Side-chain swaps in a minibinder against barrier-to-autointegration factor-like protein

The target was barrier-to-autointegration factor-like protein, from Eumetazoa.

Target sequence: MTLDCLVQQLYRSRSKRETNLLYSICTTDWKSLISDQITEKLLFQLIYISTLETKVSAAMSSTSQKHKNFVSEPMGDKSVNELAGIGEVLSKRLEAKGFDKAFVVLGQFLVLKKHKELFIDWMKDICQANSKQASECYQCISDWCDEFL

Starting binder sequence: QSEVKEMFAMFARMGVQSPEGFEQANAAAETFAESKNPEIRRMGIEFLNMSDDEKRRFMRRMVEEADNQ

The two are predicted to dock like this:
Amino acid sequence: MTLDCLVQQLYRSRSKRETNLLYSICTTDWKSLISDQITEKLLFQLIYISTLETKVSAAMSSTSQKHKNFVSEPMGDKSVNELAGIGEVLSKRLEAKGFDKAFVVLGQFLVLKKHKELFIDWMKDICQANSKQASECYQCISDWCDEFL
Amino acid sequence: QSEVKEMFAMFARMGVQSPEGFEQANAAAETFAESKNPEIRRMGIEFLNMSDDEKRRFMRRMVEEADNQ
């Protein structure tokens, strides 16, 4: 895999972090720094590993960004899919059960007296959330309550 | 402070729509009554002191006021 091919692959990913990595790669004079085949292979391996770590970090940052966005302001009339841990599949399942707005999910959280395991079990039952999704949603609503209630 | 009233209007809408929503409104008022925010705490305590009929009238009034903003 040539450096040009790797740059083209990173361009296709289009994440902000991956775009910044591409910019750094493009502005660095790599050819003047690489003098042998061993160094070139090590560089490609490091770029590949860094690209994989960036994609994992970007996915985690996206979930963390949903959490940050949700807890930064009053809930208002936000859709249920704006809660951290709830993507399109879970939001459709919740909507089918009458939980189309985040505040309706908050209402259920308060009926459960803010108990973590009860809310997580409810999420697993009502929309087939996994433990990670339910825990992220719990933390998002709990942190919102701590800020505004 | 208008943000607190908007939050209560959201719970009031929930409470007028179904028996399950009314239970959720009561649970919210219990939580509000323990709030460190004195305005939220006062509104929660006042709601809990109402009869069920008074609560329903109060919530309908809150929804009407929010809709007439």

All structures and outcomes below were predicted by a structural model, and none was verified by measurement.

The first round introduced p.Phe11Tyr and p.Glu23Ala into the binder. Phe11, in helix 1, had rested against target Leu106 and Leu110, while Glu23, in helix 2, grazed target Val111. With both applied, predicted binding was enhanced, and this design became the reference, the best so far. Tyr11 lay against target Phe103 and Gly107 and hydrogen-bonded to their backbone, suggesting that its hydroxyl anchored the ring. Ala23 remained peripheral, but binder Met7 reached target Trp144, and binder Gln24 traded contact with Val111 for a backbone hydrogen bond to Val104.

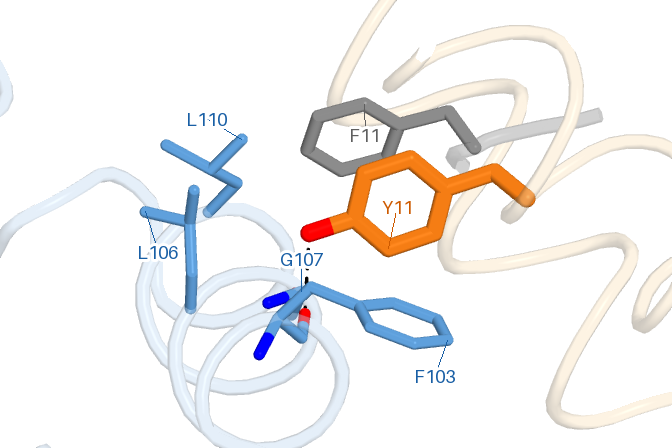
The p.Phe11Tyr swap beside target Phe103, Leu106, Gly107 and Leu110, with the old side chain gray, the new one orange and target residues blue. Each close-up shows one of several predicted models, with close polar atoms joined by dashes; only those that persist from model to model count as bonds in the text.

The second round combined p.Met7Thr, p.Tyr11Arg and p.Ala27Asp. Besides Tyr11, this involved Met7, which touched target Leu106 and Trp144, and Ala27, which faced target Leu110 and Val111. Should all three be made, the model indicated, recognition would deteriorate sharply. No reliable pose emerged, perhaps because polar and charged groups suited this nonpolar surface poorly.

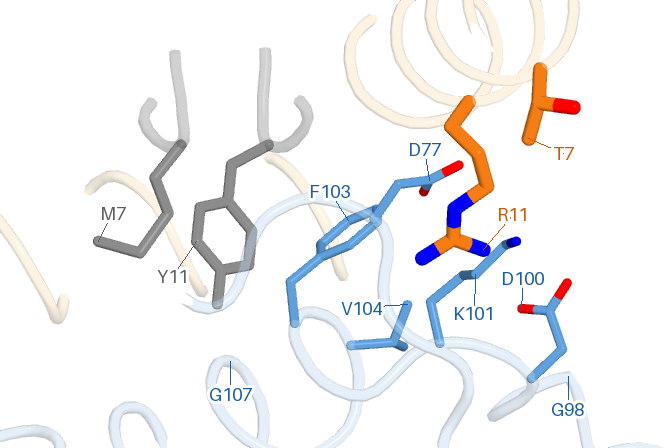
The p.Tyr11Arg and p.Met7Thr swaps, overlaid on the reference pose near target Phe103, Val104 and Gly107.

In the third round, p.Gln24Asp and p.Glu30Ala replaced the helix 2 residues that bonded to target Val104 and formed a salt bridge with target Lys113, respectively. The pair probably left the binder holding the target far less tightly. Its placement was uncertain, but alanine cannot form a salt bridge, and aspartate cannot donate a hydrogen bond as glutamine can.

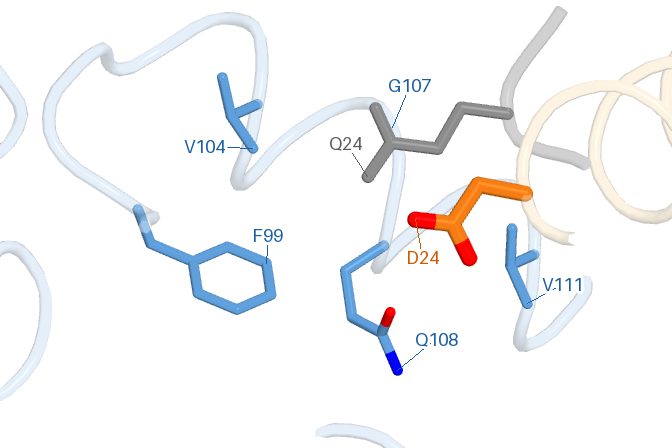
The p.Gln24Asp swap with target Val104, Gly107 and Gln108.

The fourth round paired p.Gln24Ser with p.Ala28Val, at a position that only brushed target Leu110. With these swapped in, the design ended up a weaker predicted binder, without a dependable pose. Serine may have been too short to reach target Val104.

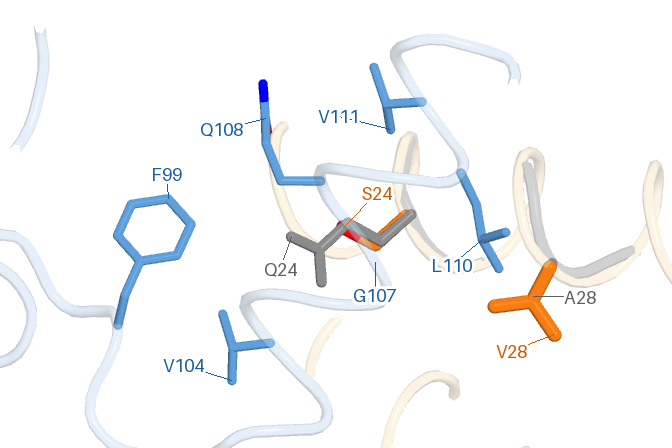
The p.Gln24Ser and p.Ala28Val swaps, overlaid on the reference pose near target Val104, Gly107 and Leu110.

The fifth round made p.Met7Tyr and p.Tyr11Ile, at the helix 1 positions facing target Trp144 and Phe103, respectively. The variant was flagged as probably much looser than the reference. It could not be placed confidently. Isoleucine lacked both the ring and the hydroxyl of Tyr11, so the tyrosine at position 7 was not necessarily responsible.

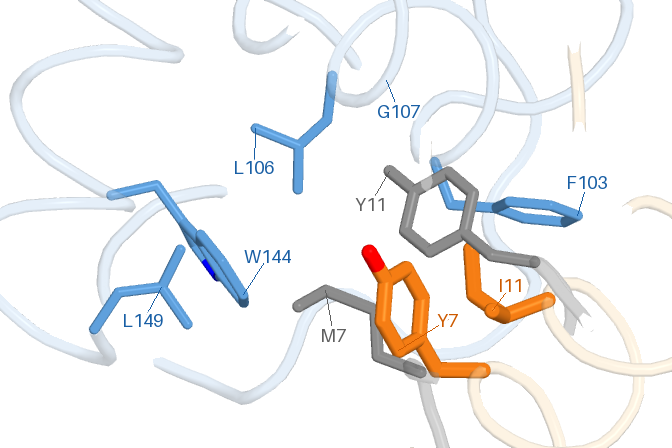
The p.Met7Tyr and p.Tyr11Ile swaps, overlaid on the reference pose near target Phe103, Gly107 and Trp144.

The sixth round tested p.Met7Ile and p.Ala27Met, whose original residues touched target Leu106 and Trp144, and Leu110 and Val111, respectively. With these applied, binding was presumably greatly reduced. No trustworthy pose resulted. Both replacements were hydrophobic, which pointed to shape as the difficulty.

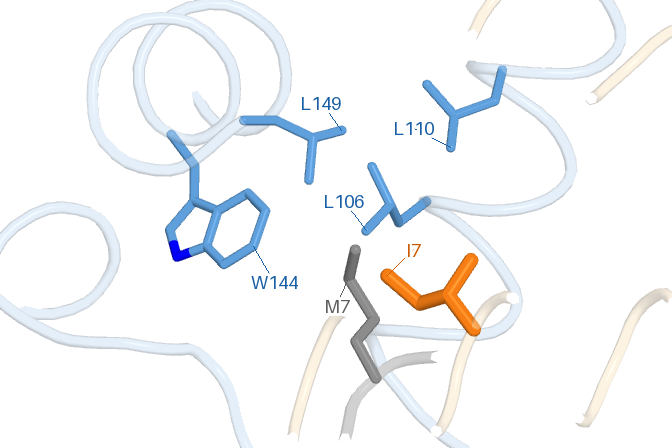
The p.Met7Ile swap with target Leu106, Leu110 and Trp144.

The seventh round brought together p.Glu3Tyr, p.Tyr11Phe and p.Ser35Tyr. Glu3 had lain against target Pro74, Tyr11 had bonded to the target backbone, and Ser35, in a loop, had skimmed target Leu149. Were these made, recognition was expected to deteriorate severely. The pose was unresolved, so loss of the Tyr11 hydroxyl could not be separated from the bulk of two new rings.

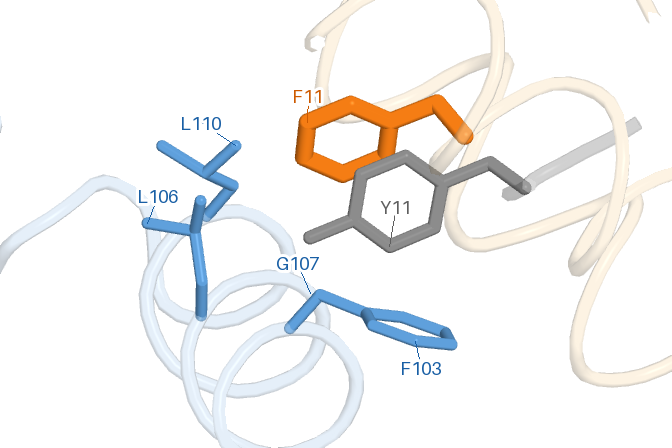
The p.Tyr11Phe swap with target Phe103, Leu106 and Gly107.

The eighth round revisited the residues beside target Trp144 and Val111 with p.Met7Ile and p.Ala27Tyr. In all likelihood, these left the binder attached much less tightly, and no convincing pose was found. Position 27 may have had little room for a ring, although Ile7 was again present.

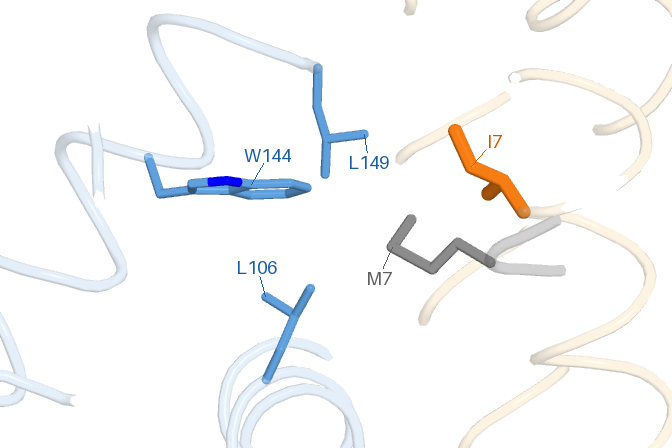
The p.Met7Ile swap, overlaid on the reference pose near target Leu106, Trp144 and Leu149.

The ninth round applied p.Ala23Pro, p.Gln24Lys and p.Glu30Phe to helix 2, where the old residues met target Val111, Val104 and Lys113, respectively. The design ended up a far weaker binder in the model, with no settled position. Proline could have distorted the helix, and phenylalanine offered no charge to Lys113.

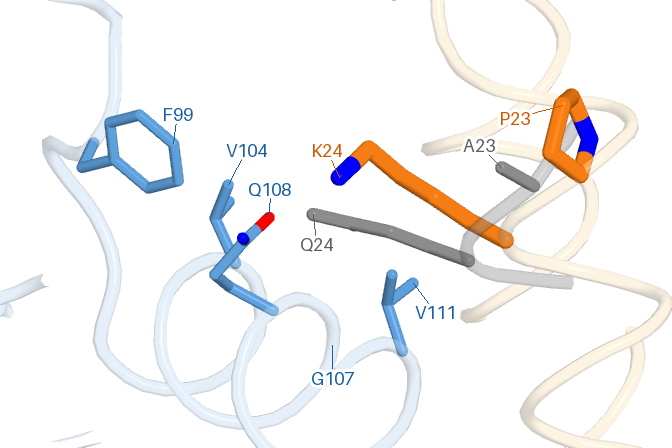
The p.Gln24Lys and p.Ala23Pro swaps, overlaid on the reference pose near target Val104, Gly107 and Val111.

In the tenth round, p.Met10Leu altered a helix 1 contact with target Phe103, and p.Glu30Met replaced the partner of target Lys113. This pair was flagged as probably far looser than the reference. Without a credible pose, either the missing charge or the shorter, branched leucine could have been the cause.

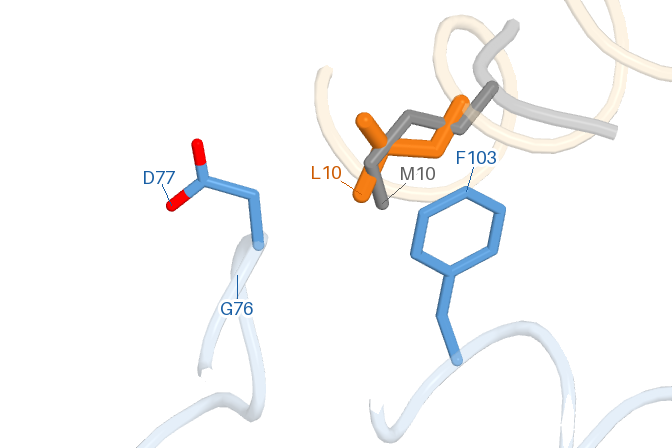
The p.Met10Leu swap with target Gly76, Asp77 and Phe103.

The eleventh round combined p.Glu3Leu, beside target Pro74, with p.Ala27Gly, opposite target Leu110 and Val111. With both in place, computed binding was greatly reduced and the pose was uncertain. Glycine removed a packing methyl group and may also have destabilized helix 2.

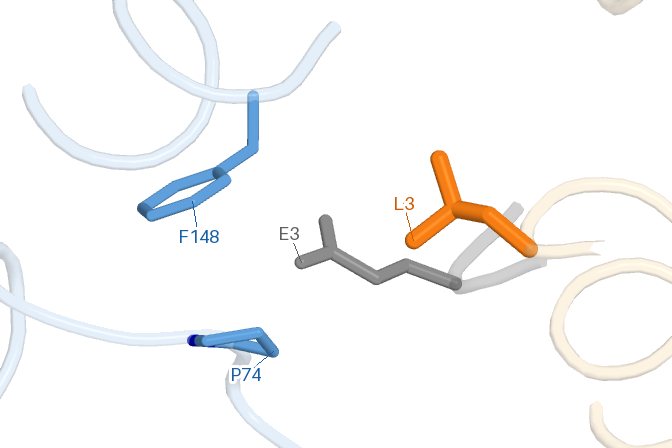
The p.Glu3Leu swap, overlaid on the reference pose near target Pro74 and Phe148.

The twelfth round made p.Ala23Ser and p.Ala28Leu, replacing alanines that scarcely reached target Val111 and Leu110. Should both be made, recognition was predicted to deteriorate. No firm pose was obtained, and the loss of such marginal contacts did little to explain the result.

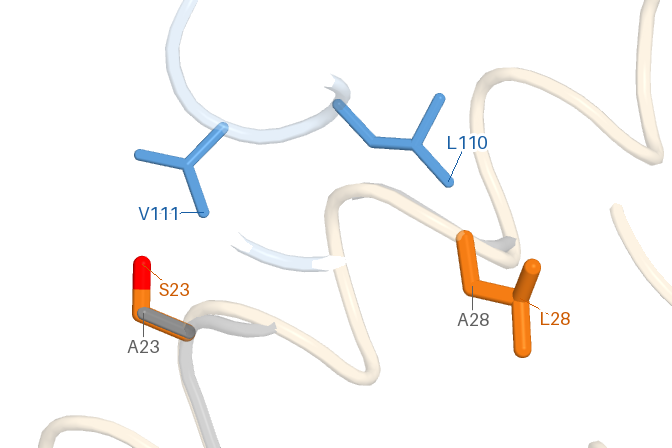
The p.Ala28Leu and p.Ala23Ser swaps, overlaid on the reference pose near target Leu110 and Val111.

The thirteenth round introduced p.Glu3Asp and p.Gln24Arg, where the old residues touched target Pro74, and Val104 and Gly107, respectively. These probably left the binder less tightly bound. Asp3 kept its contact, and Arg24 spread across target Phe99, Gly107 and Val111 without bonding to Val104. Binder Met10 reached target Asp77 and binder Lys36 bonded to the target Asp146 backbone, but Met7 left Trp144. The added contacts apparently did not offset those lost.

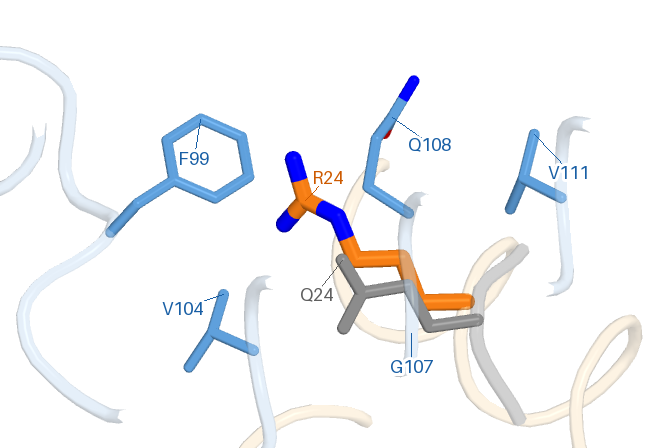
The p.Gln24Arg swap with target Phe99, Val104, Gly107 and Val111.

The fourteenth round paired p.Glu30Asn, at the salt bridge to target Lys113, with p.Ser35His, near target Leu149. Swapping these in gave a much weaker predicted binder that could not be positioned reliably. Polarity alone may have been no substitute for the charge at position 30.

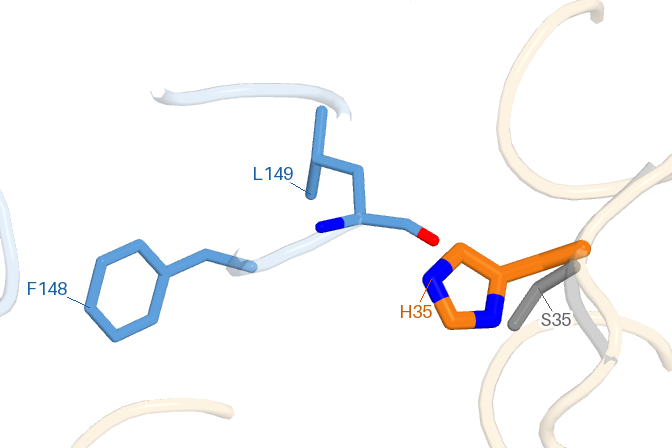
The p.Ser35His swap, overlaid on the reference pose near target Phe148 and Leu149.

The fifteenth round applied p.Met7Ile and p.Tyr11Val to the residues covering target Leu106 and Trp144, and Phe103 and Gly107. The variant was flagged as probably looser than the reference. Ile7 touched target Phe148 and Leu149 instead, and Val11 had no lasting contact. Binder Met10 and Gln24 picked up target Met75 and Val111, but Met14 and Gln24 both lost target Val104. The shorter, branched side chains seemed unable to keep helix 1 seated as before.

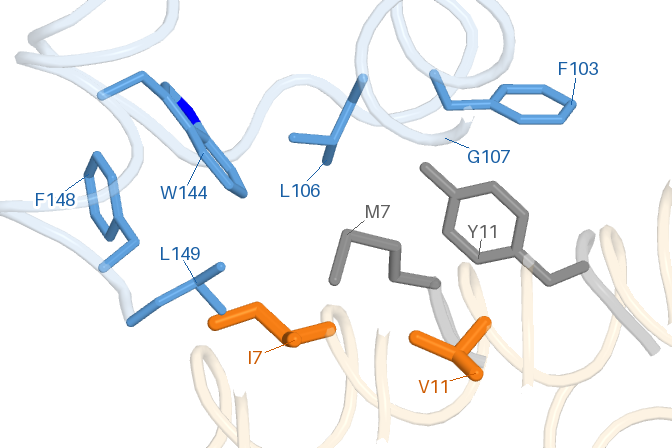
The p.Met7Ile and p.Tyr11Val swaps with target Phe103, Trp144, Phe148 and Leu149.

The sixteenth round combined p.Glu6Gln, p.Met7Phe and p.Ala23Ile. Glu6 had no steady target contact, Met7 lay on target Leu106 and Trp144, and Ala23 grazed target Val111. With these applied, predicted binding was greatly enhanced, and all three entered the reference. Phe7 kept both partners and added target Met75, Ile23 packed against Val111, and Gln6 stayed clear of the target. Binder Met10 gained target Asp77, while Glu3 lost Pro74. Fuller hydrophobic packing was the likely reason, though no swap was tested alone.

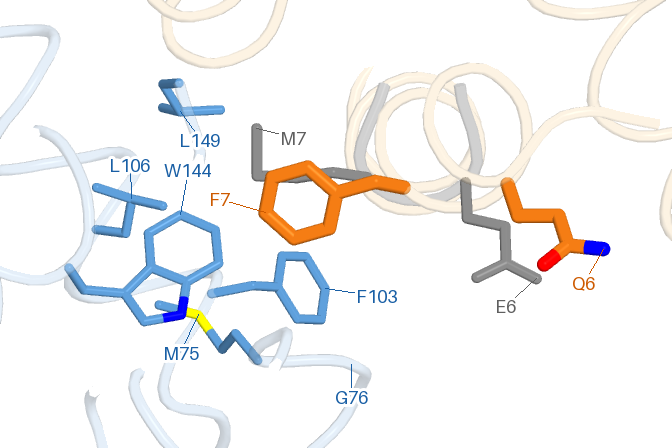
The p.Met7Phe and p.Glu6Gln swaps with target Met75, Leu106 and Trp144.

The seventeenth round made p.Tyr11Phe and p.Glu30Ala, at the residues bonding to the target Phe103 and Gly107 backbone and to target Lys113. Were both made, recognition was expected to deteriorate steeply. No secure pose remained, suggesting that the added packing could not compensate for losing both polar anchors.

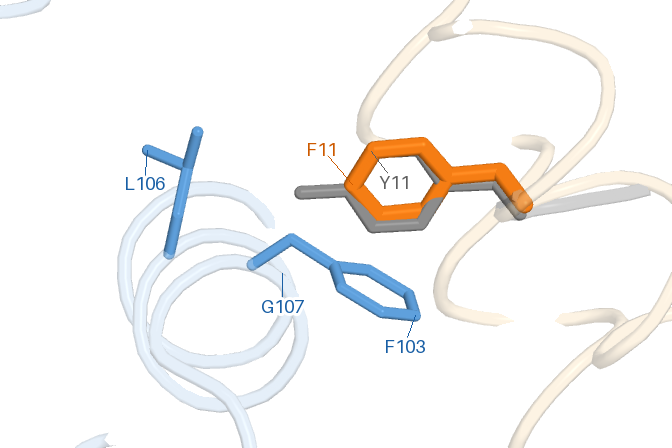
The p.Tyr11Phe swap, overlaid on the reference pose near target Phe103, Leu106 and Gly107.

The eighteenth round paired p.Ala28Leu with p.Ile40Gln in helix 3, where the old residues only brushed target Leu110 and Phe148. These probably left the binder holding the target more tightly, and both were kept. Leu28 packed against Leu110 and Gln40 hydrogen-bonded to the Phe148 backbone, although binder Phe7 lost target Met75. Both new contacts plausibly helped. Leu28 had fared worse alongside Ser23 in round twelve, so its value may have depended on its companions.

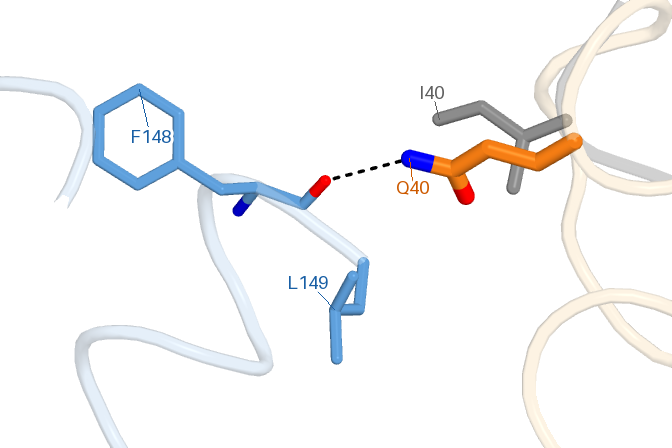
The p.Ile40Gln swap with target Phe148 and Leu149.

This design was the best overall, with a confidently modelled interface and far better predicted binding than the start. It carried p.Glu6Gln, p.Met7Phe, p.Phe11Tyr, p.Glu23Ile, p.Ala28Leu and p.Ile40Gln.

Final binder sequence: QSEVKQFFAMYARMGVQSPEGFIQANALAETFAESKNPEQRRMGIEFLNMSDDEKRRFMRRMVEEADNQ

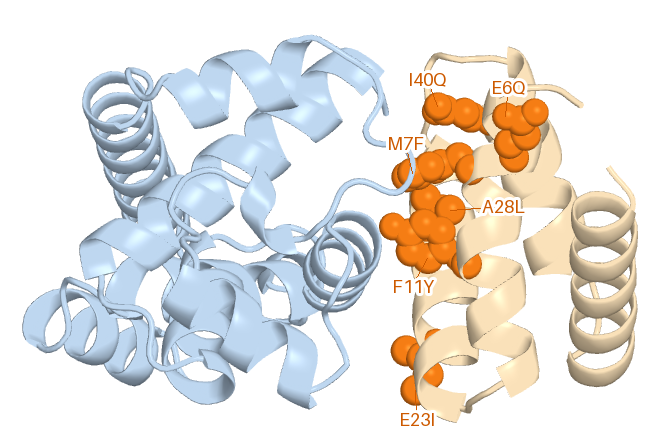
The final complex, with the target pale blue, the binder pale orange and side chains that differ from the start as orange spheres.

The predictions favored broad hydrophobic coverage of the target. Binder Phe7 covered target Leu106 and Trp144, the methionines at 10 and 14 lay on Phe103, and Ile23, a small Ala27 and Leu28 enclosed Leu110 and Val111, with Thr31 and Phe32 against Leu149. They also favored well-placed polar groups: Tyr11, Gln24, Ser35 and Gln40 bonding to the target backbone at Phe103, Val104, Leu149 and Phe148, respectively, and an acidic residue at 30 facing Lys113. Although swaps were always tested in combination, the predictions argued against threonine or isoleucine at 7, replacing Tyr11 or Gln24, bulk, charge or glycine at 27, and removing the charge at 30.